Mutating a nanobody against a DUF4031 domain-containing protein

The target is a DUF4031 domain-containing protein from Gammaproteobacteria, possibly a single domain of it: MSIYVDNSKVAFKGREWCHMMADTLQELHYFAAKMGVDPRLFHRSASYPHYDITIQMRETMISHGAIIADRRTIIACGKKLKIELALECK

The starting nanobody, numbered sequentially: DVQLVESGGGLVQPGGSLRLSCAASGFTISTYLMSWFRQAPGKEREFIGAINWKGGLKYYAVSEKGRFTISRDNSKNTLYLQMNSLRPEDTAVYYCAADKALSTGVSGFDIDYWGQGTLVTVSS

The predicted pose of the binder on its target:
């Protein structure tokens, strides 16, 4: 069970942002709650389910053991989460 | 002595509602991540949702589809789970859990305290 942060750096509303993902949606939501990431920052309809986090929060998460994910890991993780999210409708 | 005691479980018909309570002693819930889990027979324990120490933000697992509401009353040191539109698949033992916020470690659910559980049975 792992939490991943990516290498994105997207400027928006005066801050810089990247993405947080996990092996499962349960872990993703639990860790977001533990780190205080606003639940409104969860994007279920994007290319892959993720939370937006600030670069400051990214550094905090890495110090707590989050894994810096490369592009292949992000794609694989995103496919798994997207399948899990689709199953919630049924 | 830390203790979490769930109550409010029982037998309910499909479509019904239950309100679970989790009374905490030995620590102050307002400084913890408070959460609900459940475990159905033959299945792994499942995260339902949490309410955090920071502003009381609420997080829900996607499987509940808006039927469950987490709340807390800090003056009574008690966590609640309102469950509506119950289905047979909601049958499980429900556990409350406490995780000291900002503790180290990101692997798994790093729970400091567990309740004993309360059984919810949804059956016609």
């Amino acid at each position: 069970m792992s939490i991943y942060v990516d290498n994105s750096k997207v400027a928006f509303k005066g801050r810089e942002w990247c993405h947080m993902m996990a092996d499962t949606l349960q872990e993703l939501h639990y860790f977001a709650a533990k780190m205080g990431v606003d639940p409104r920052l969860f994007h279920r309809s994007a290319s892959y389910p993720h939370y937006d986090i600030t670069i400051q929060m990214r550094e905090t998460m890495i110090s707590h053991g989050a894994i810096i994910a490369d592009r292949r890991t992000i794609i694989a993780c995103g496919k798994k989460l997207k399948i899990e999210l689709a199953l919630e409708c049924k | 002595d830390v203790q979490l005691v769930e109550s409010g479980g029982g037998l309910v018909q499909p479509g019904g509602s239950l309100r679970l309570s989790c009374a905490a002693s030995g620590f102050t819930i307002s400084t913890y991540l408070m959460s609900w889990f459940r475990q159905a027979p033959g299945k792994e324990r499942e995260f339902i949702g949490a309410i955090n120490w920071k502003g009381g933000l609420k997080y829900y697992a996607v499987s509940e589809k808006g039927r469950f509401t987490i709340s807390r009353d800090n003056s009574k040191n008690t966590l609640y789970l309102q469950m509506n539109s119950l289905r047979p698949e909601d049958t499980a033992v429900y556990y409350c859990a406490a995780d000291k916020a900002l503790s180290t470690g990101v692997s798994g659910f790093d729970i400091d305290y567990w309740g004993q559980g309360t059984l919810v049975t949804v059956s016609s």

All structures here are computer models, and the binding outcomes are predicted from them, not measured.

1. What do D99E, L102S and T104R in the binder's CDR3 loop do? Prediction: Affinity is expected to increase, and all three mutations are kept. Arg104 rests against target His64, which threonine only grazed, so its greater reach may help. Glu99 preserves aspartate's hydrogen bond to target Tyr30 and salt bridge to target Lys34, while Ser102 gives up only marginal contacts.

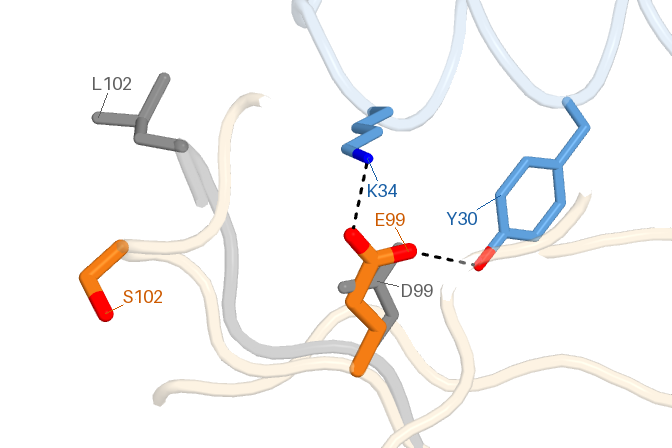
D99E and L102S with target Tyr30 and Lys34, showing old side chains in gray, new ones in orange and target residues in blue. Dashes in these pictures mark polar contacts in a single prediction; the discussion ignores those that don't recur across predictions.

2. What if K58Y in CDR2 is added, with G105S and V106A in CDR3? Prediction: This is expected to be a stronger binder and becomes the best design so far. Unlike lysine, Tyr58 covers target Ala32, Ala33, Val37 and Pro39 and hydrogen-bonds to the Val37 backbone, plausibly suiting this nonpolar patch. Ala106 sits against target Ile3 and Phe31, as valine did, and bonds backbone to backbone with target His64.

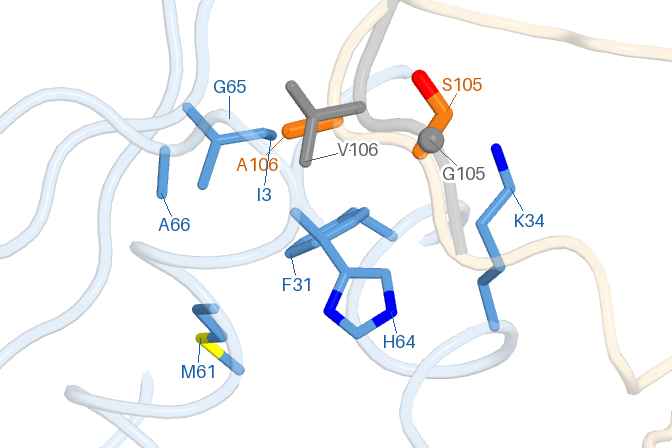
V106A and G105S with target Ile3, Phe31, Lys34 and His64.

3. How does CDR3 respond to S103R, A106R, F109L and I111W? Prediction: Modeled affinity decreases sharply, so the mutations are dropped. Arg106 loses alanine's contacts around target Phe31, probably being too long and charged for that site. Leu109 loses phenylalanine's contact with target Tyr30.

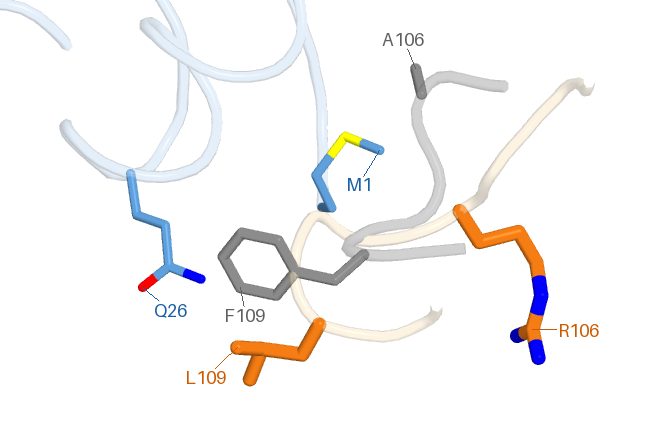
A106R and F109L with target Met1 and Gln26, the old binder overlaid on the new pose.

4. What comes of L33I in CDR1, together with Y58L, E99L and R104E? Prediction: The set is expected to be highly damaging and is discarded. No reliable placement emerges, so the new contacts are unknown. Leucine could reproduce neither Glu99's salt bridge to target Lys34 nor Tyr58's hydrogen bond to target Val37, which may contribute.

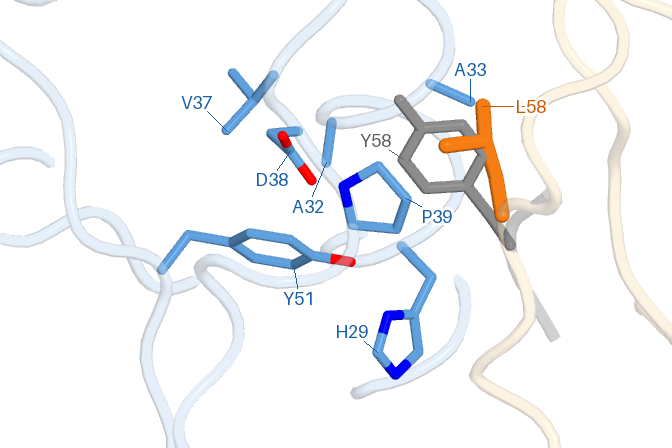
Y58L overlaid on the earlier design's pose, with target Ala32, Ala33, Val37 and Pro39.

5. How do Y58H, E99R and F109P fare? Prediction: This is expected to be a much weaker binder than design 2, which stays. Its position on the target is uncertain. Arg99 would put a positive charge where glutamate paired with target Lys34, and Pro109 removes the aromatic ring that lay against target Tyr30.

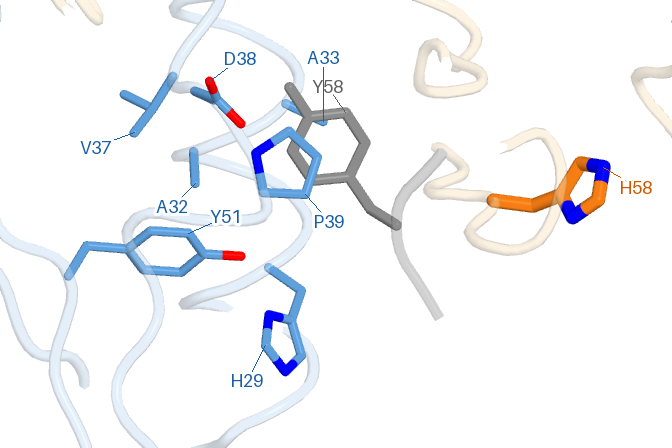
Y58H with target Ala32, Ala33, Val37 and Pro39.

6. What about G55R, L57Y and Y58K in CDR2, plus S103N? Prediction: Computed affinity is higher, making this the best design so far. Tyr57 lies along the target from Gly36 to Pro39, where leucine only brushed Pro39. Lys58 gives up tyrosine's patch, but binder Tyr59 takes over the contacts with target Ala32 and Ala33 and the bond to Val37. The two tyrosines may cover this surface more fully. Arg55 and Asn103 hardly reach the target.

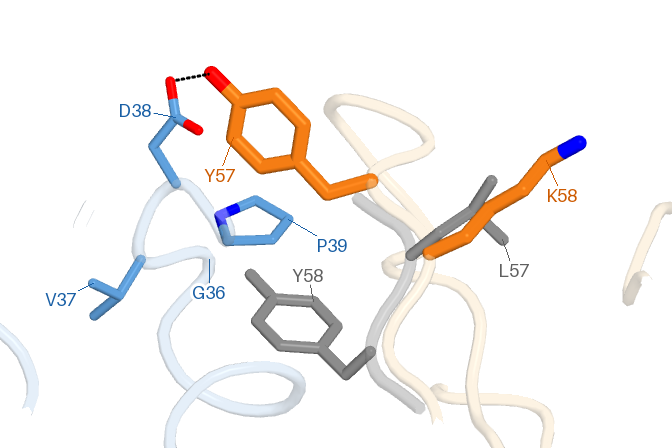
Y58K and L57Y with target Gly36 to Pro39, the old binder overlaid on the new pose.

7. What follows from R55H, Y59L and A106S? Prediction: They are expected to impair binding and are not kept. Leu59 still meets target Ala32, Ala33 and Pro39 but has no hydroxyl to bond with target Val37, and binder Asp110 loses its salt bridge to target Lys34. These losses apparently outweigh Ser106's new hydrogen bond to target Gly65.

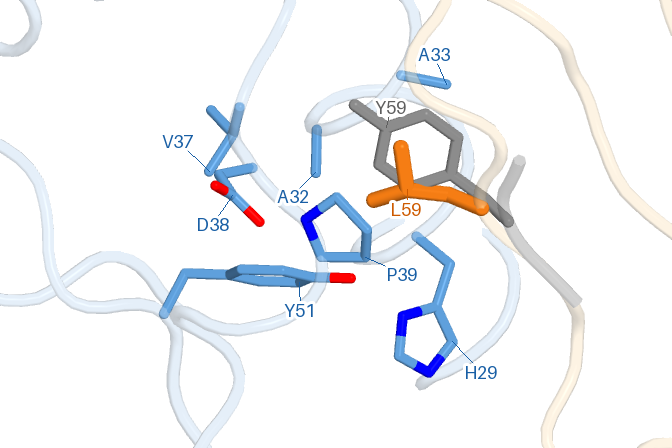
Y59L with target Ala32, Ala33, Val37 and Pro39.

8. Do L33V, R104S and A106V change binding? Prediction: Modeled affinity is lower than for design 6. Two side chains become shorter, and their reduced reach may be the cause: Val33 loses target Ala33, while Ser104 loses target Met35 and only skims His64. Val106 keeps nonpolar contacts but lacks the backbone bond to target His64.

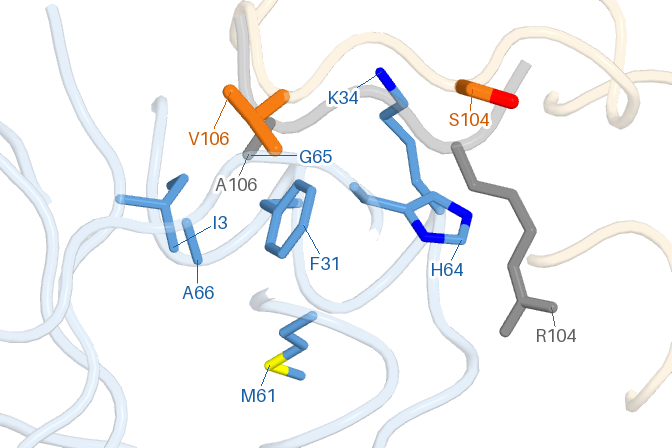
A106V and R104S with target Ile3, Phe31, Lys34 and His64.

9. What happens when R104S comes with S105H and I111F? Prediction: The combination is expected to impair binding severely and is set aside. Ser104 trades target Met35 and His64 for Lys34, and binder Gly108 loses its backbone bond to that lysine. His105 and Phe111 retain their predecessors' contacts, so the size of the drop is not well explained.

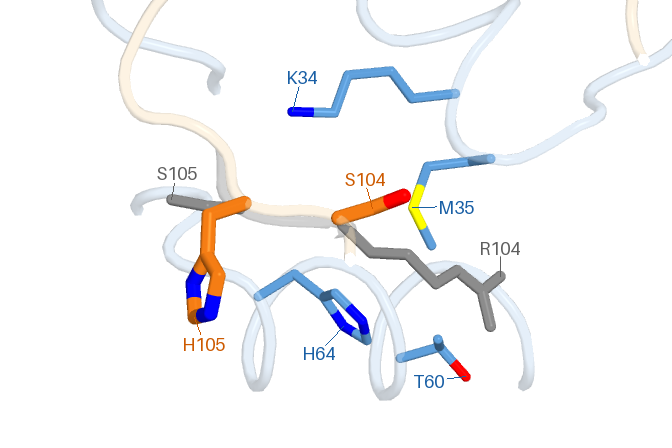
R104S and S105H with target Lys34, Met35 and His64.

10. What is the effect of N52Y and W53Y in CDR2, with I111Y in CDR3? Prediction: Computed affinity decreases, and design 6 stays. Tyr52 touches target Met35 and Gly36 but forfeits asparagine's hydrogen bond to the target Ala33 backbone. Tyr53 makes no lasting contact, whereas tryptophan leaned on target Lys34. Either loss could matter, while Tyr111 still meets target Tyr30.

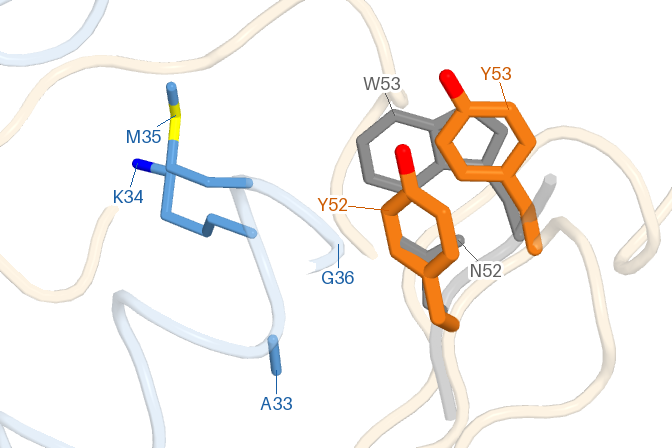
N52Y and W53Y with target Ala33 to Gly36.

11. How does a design with N52H, Y57A and I111W compare? Prediction: It is expected to be a far weaker binder and is not retained. Of the target stretch that tyrosine covered, little Ala57 reaches only Pro39, and His52 lacks the bond to target Ala33. Trp111 adds a hydrogen bond to target Tyr30, seemingly too little to compensate.

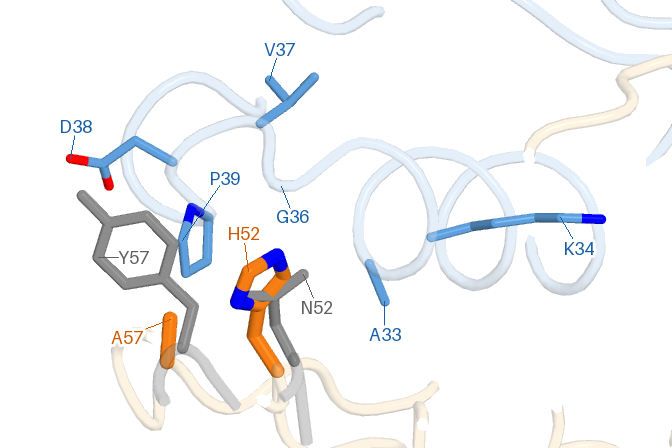
Y57A and N52H with target Ala33 and Gly36 to Pro39.

12. Where do Y57I, E99D, A106P and G108N lead? Prediction: Modeled affinity is much lower, so none is kept. Ile57 retains only target Pro39. Pro106, which has no backbone amide hydrogen, loses the bond to target His64, and Asn108 loses glycine's bond to target Lys34. Asp99 preserves both of glutamate's polar links and seems a less likely cause.

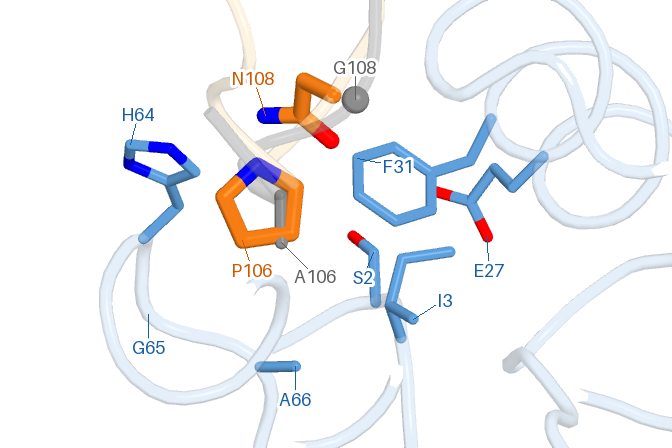
A106P and G108N with target Ile3, Glu27, Phe31 and His64.

13. What do N52Y, Y59L and F109Y do together? Prediction: They are expected to be very damaging and are dropped. Tyr52 and Leu59 lack the hydrogen bonds to target Ala33 and Val37, and Leu59 shifts to target His29 and Tyr30. Tyr109 gains a bond to target Gln26, but the binder's framework Phe47 loses its own, suggesting a displaced interface.

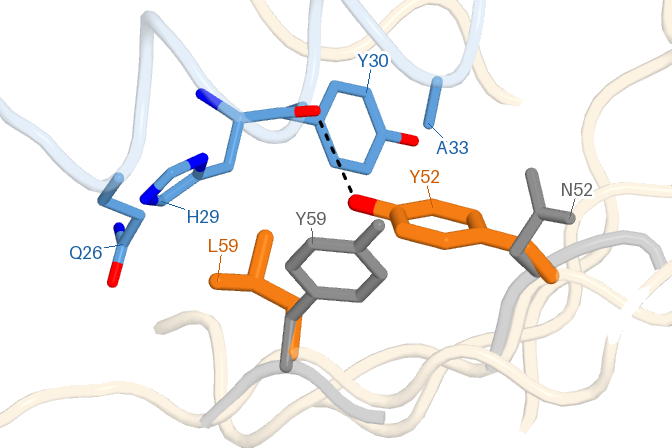
Y59L and N52Y with target His29, Tyr30 and Ala33, the old binder overlaid on the new pose.

14. What results from L33E, Y59L, R104Q and G108E? Prediction: Computed affinity decreases greatly, leaving design 6 in place. The complex is too uncertain for contacts to be read. One possible cost is placing a charge where Leu33 nestled against target Tyr30, Ala33 and Lys34; another is removing Tyr59's hydroxyl.

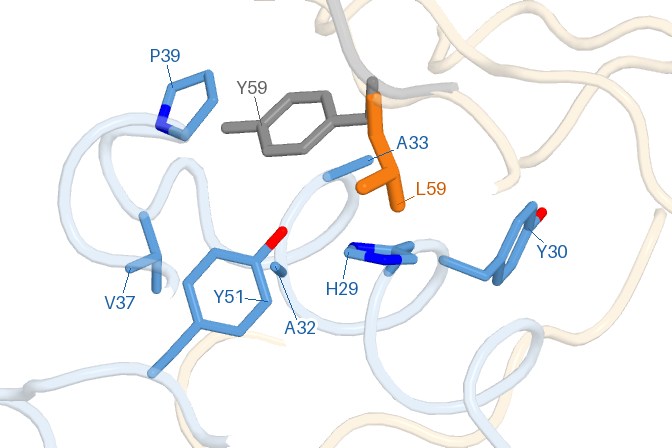
Y59L overlaid on the earlier design's pose, with target Ala32, Ala33, Val37 and Pro39.

15. How about L33H, Y57W and E99R? Prediction: A much weaker binder is expected, and the set is discarded. Arg99 replaces the salt bridge to target Lys34 with a nearby like charge, which probably repels it. His33 bonds to that lysine's backbone but loses target Tyr30 and Ala33. Trp57 covers the same residues as tyrosine.

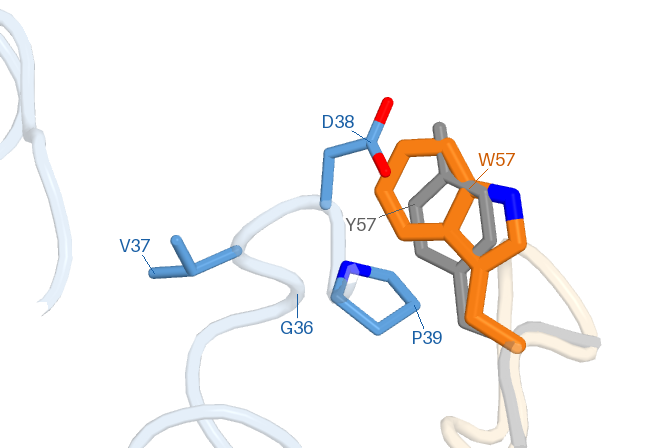
Y57W with target Gly36, Val37, Asp38 and Pro39.

16. What changes with L33F, R55T and A106I? Prediction: Modeled affinity is lower, and the mutations are not kept. Phe33 preserves leucine's contacts, and Ile106 adds target Met35 and Met61. However, binder Tyr57 loses target Gly36 and Val37, and Gly108 loses its bond to target Lys34. Extra bulk in one place may disturb the fit elsewhere.

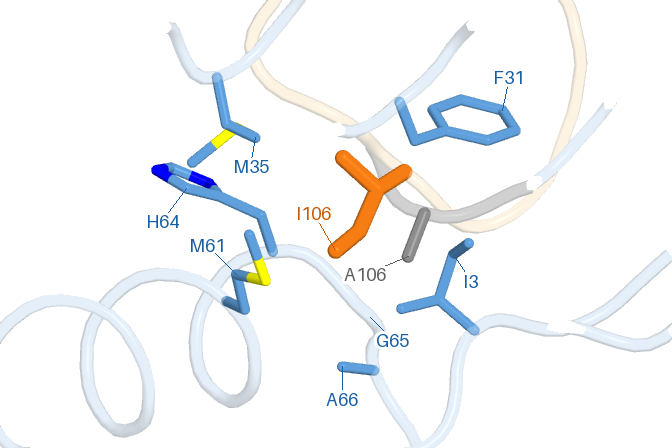
A106I with target Ile3, Phe31, Met35, Met61 and His64.

Design 6 is the best overall, with far higher predicted affinity than the start and a confidently modeled interface. It carries G55R, L57Y, D99E, L102S, S103N, T104R, G105S and V106A, with position 58 back to lysine.

Its sequence is: DVQLVESGGGLVQPGGSLRLSCAASGFTISTYLMSWFRQAPGKEREFIGAINWKRGYKYYAVSEKGRFTISRDNSKNTLYLQMNSLRPEDTAVYYCAAEKASNRSASGFDIDYWGQGTLVTVSS

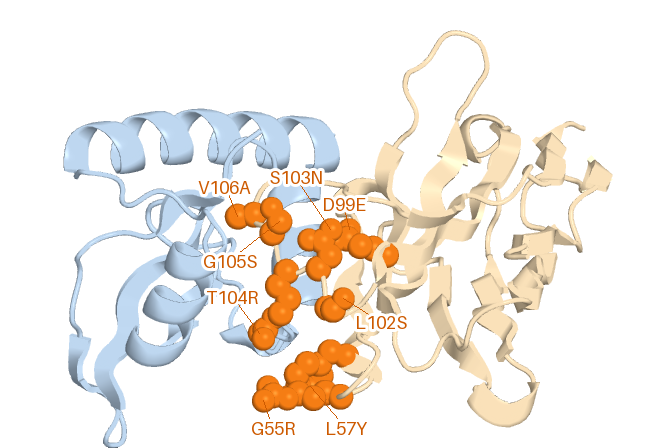
The final complex, with the target pale blue, the binder pale orange and side chains that differ from the start as orange spheres.

What does this target want from a binder? Mutations always come in groups here, so individual preferences are inferences. The predictions favor surrounding the target helix bearing Tyr30 and Lys34. Acidic binder residues at 99 and 110 pair with the lysine, and the backbones of Ser105 and Gly108 hydrogen-bond to it. The binder's nonpolar Leu33, Phe47, Phe109 and Ile111 gather around the tyrosine.

In CDR2, they favor Asn52 bonding to target Ala33, Trp53 against target Lys34, an aromatic ring at 57 along target Gly36 to Pro39, and a tyrosine at 59 bonding to target Val37. In CDR3, they favor a long Arg104 reaching target Met35 and His64, and a small Ala106 beside target Ile3 and Phe31.

The predictions argue against positive charge at binder position 99, larger residues at 106 or 108, shorter ones at 57 or 104, and trading the hydrogen bonds of Asn52 or Tyr59 for packing alone.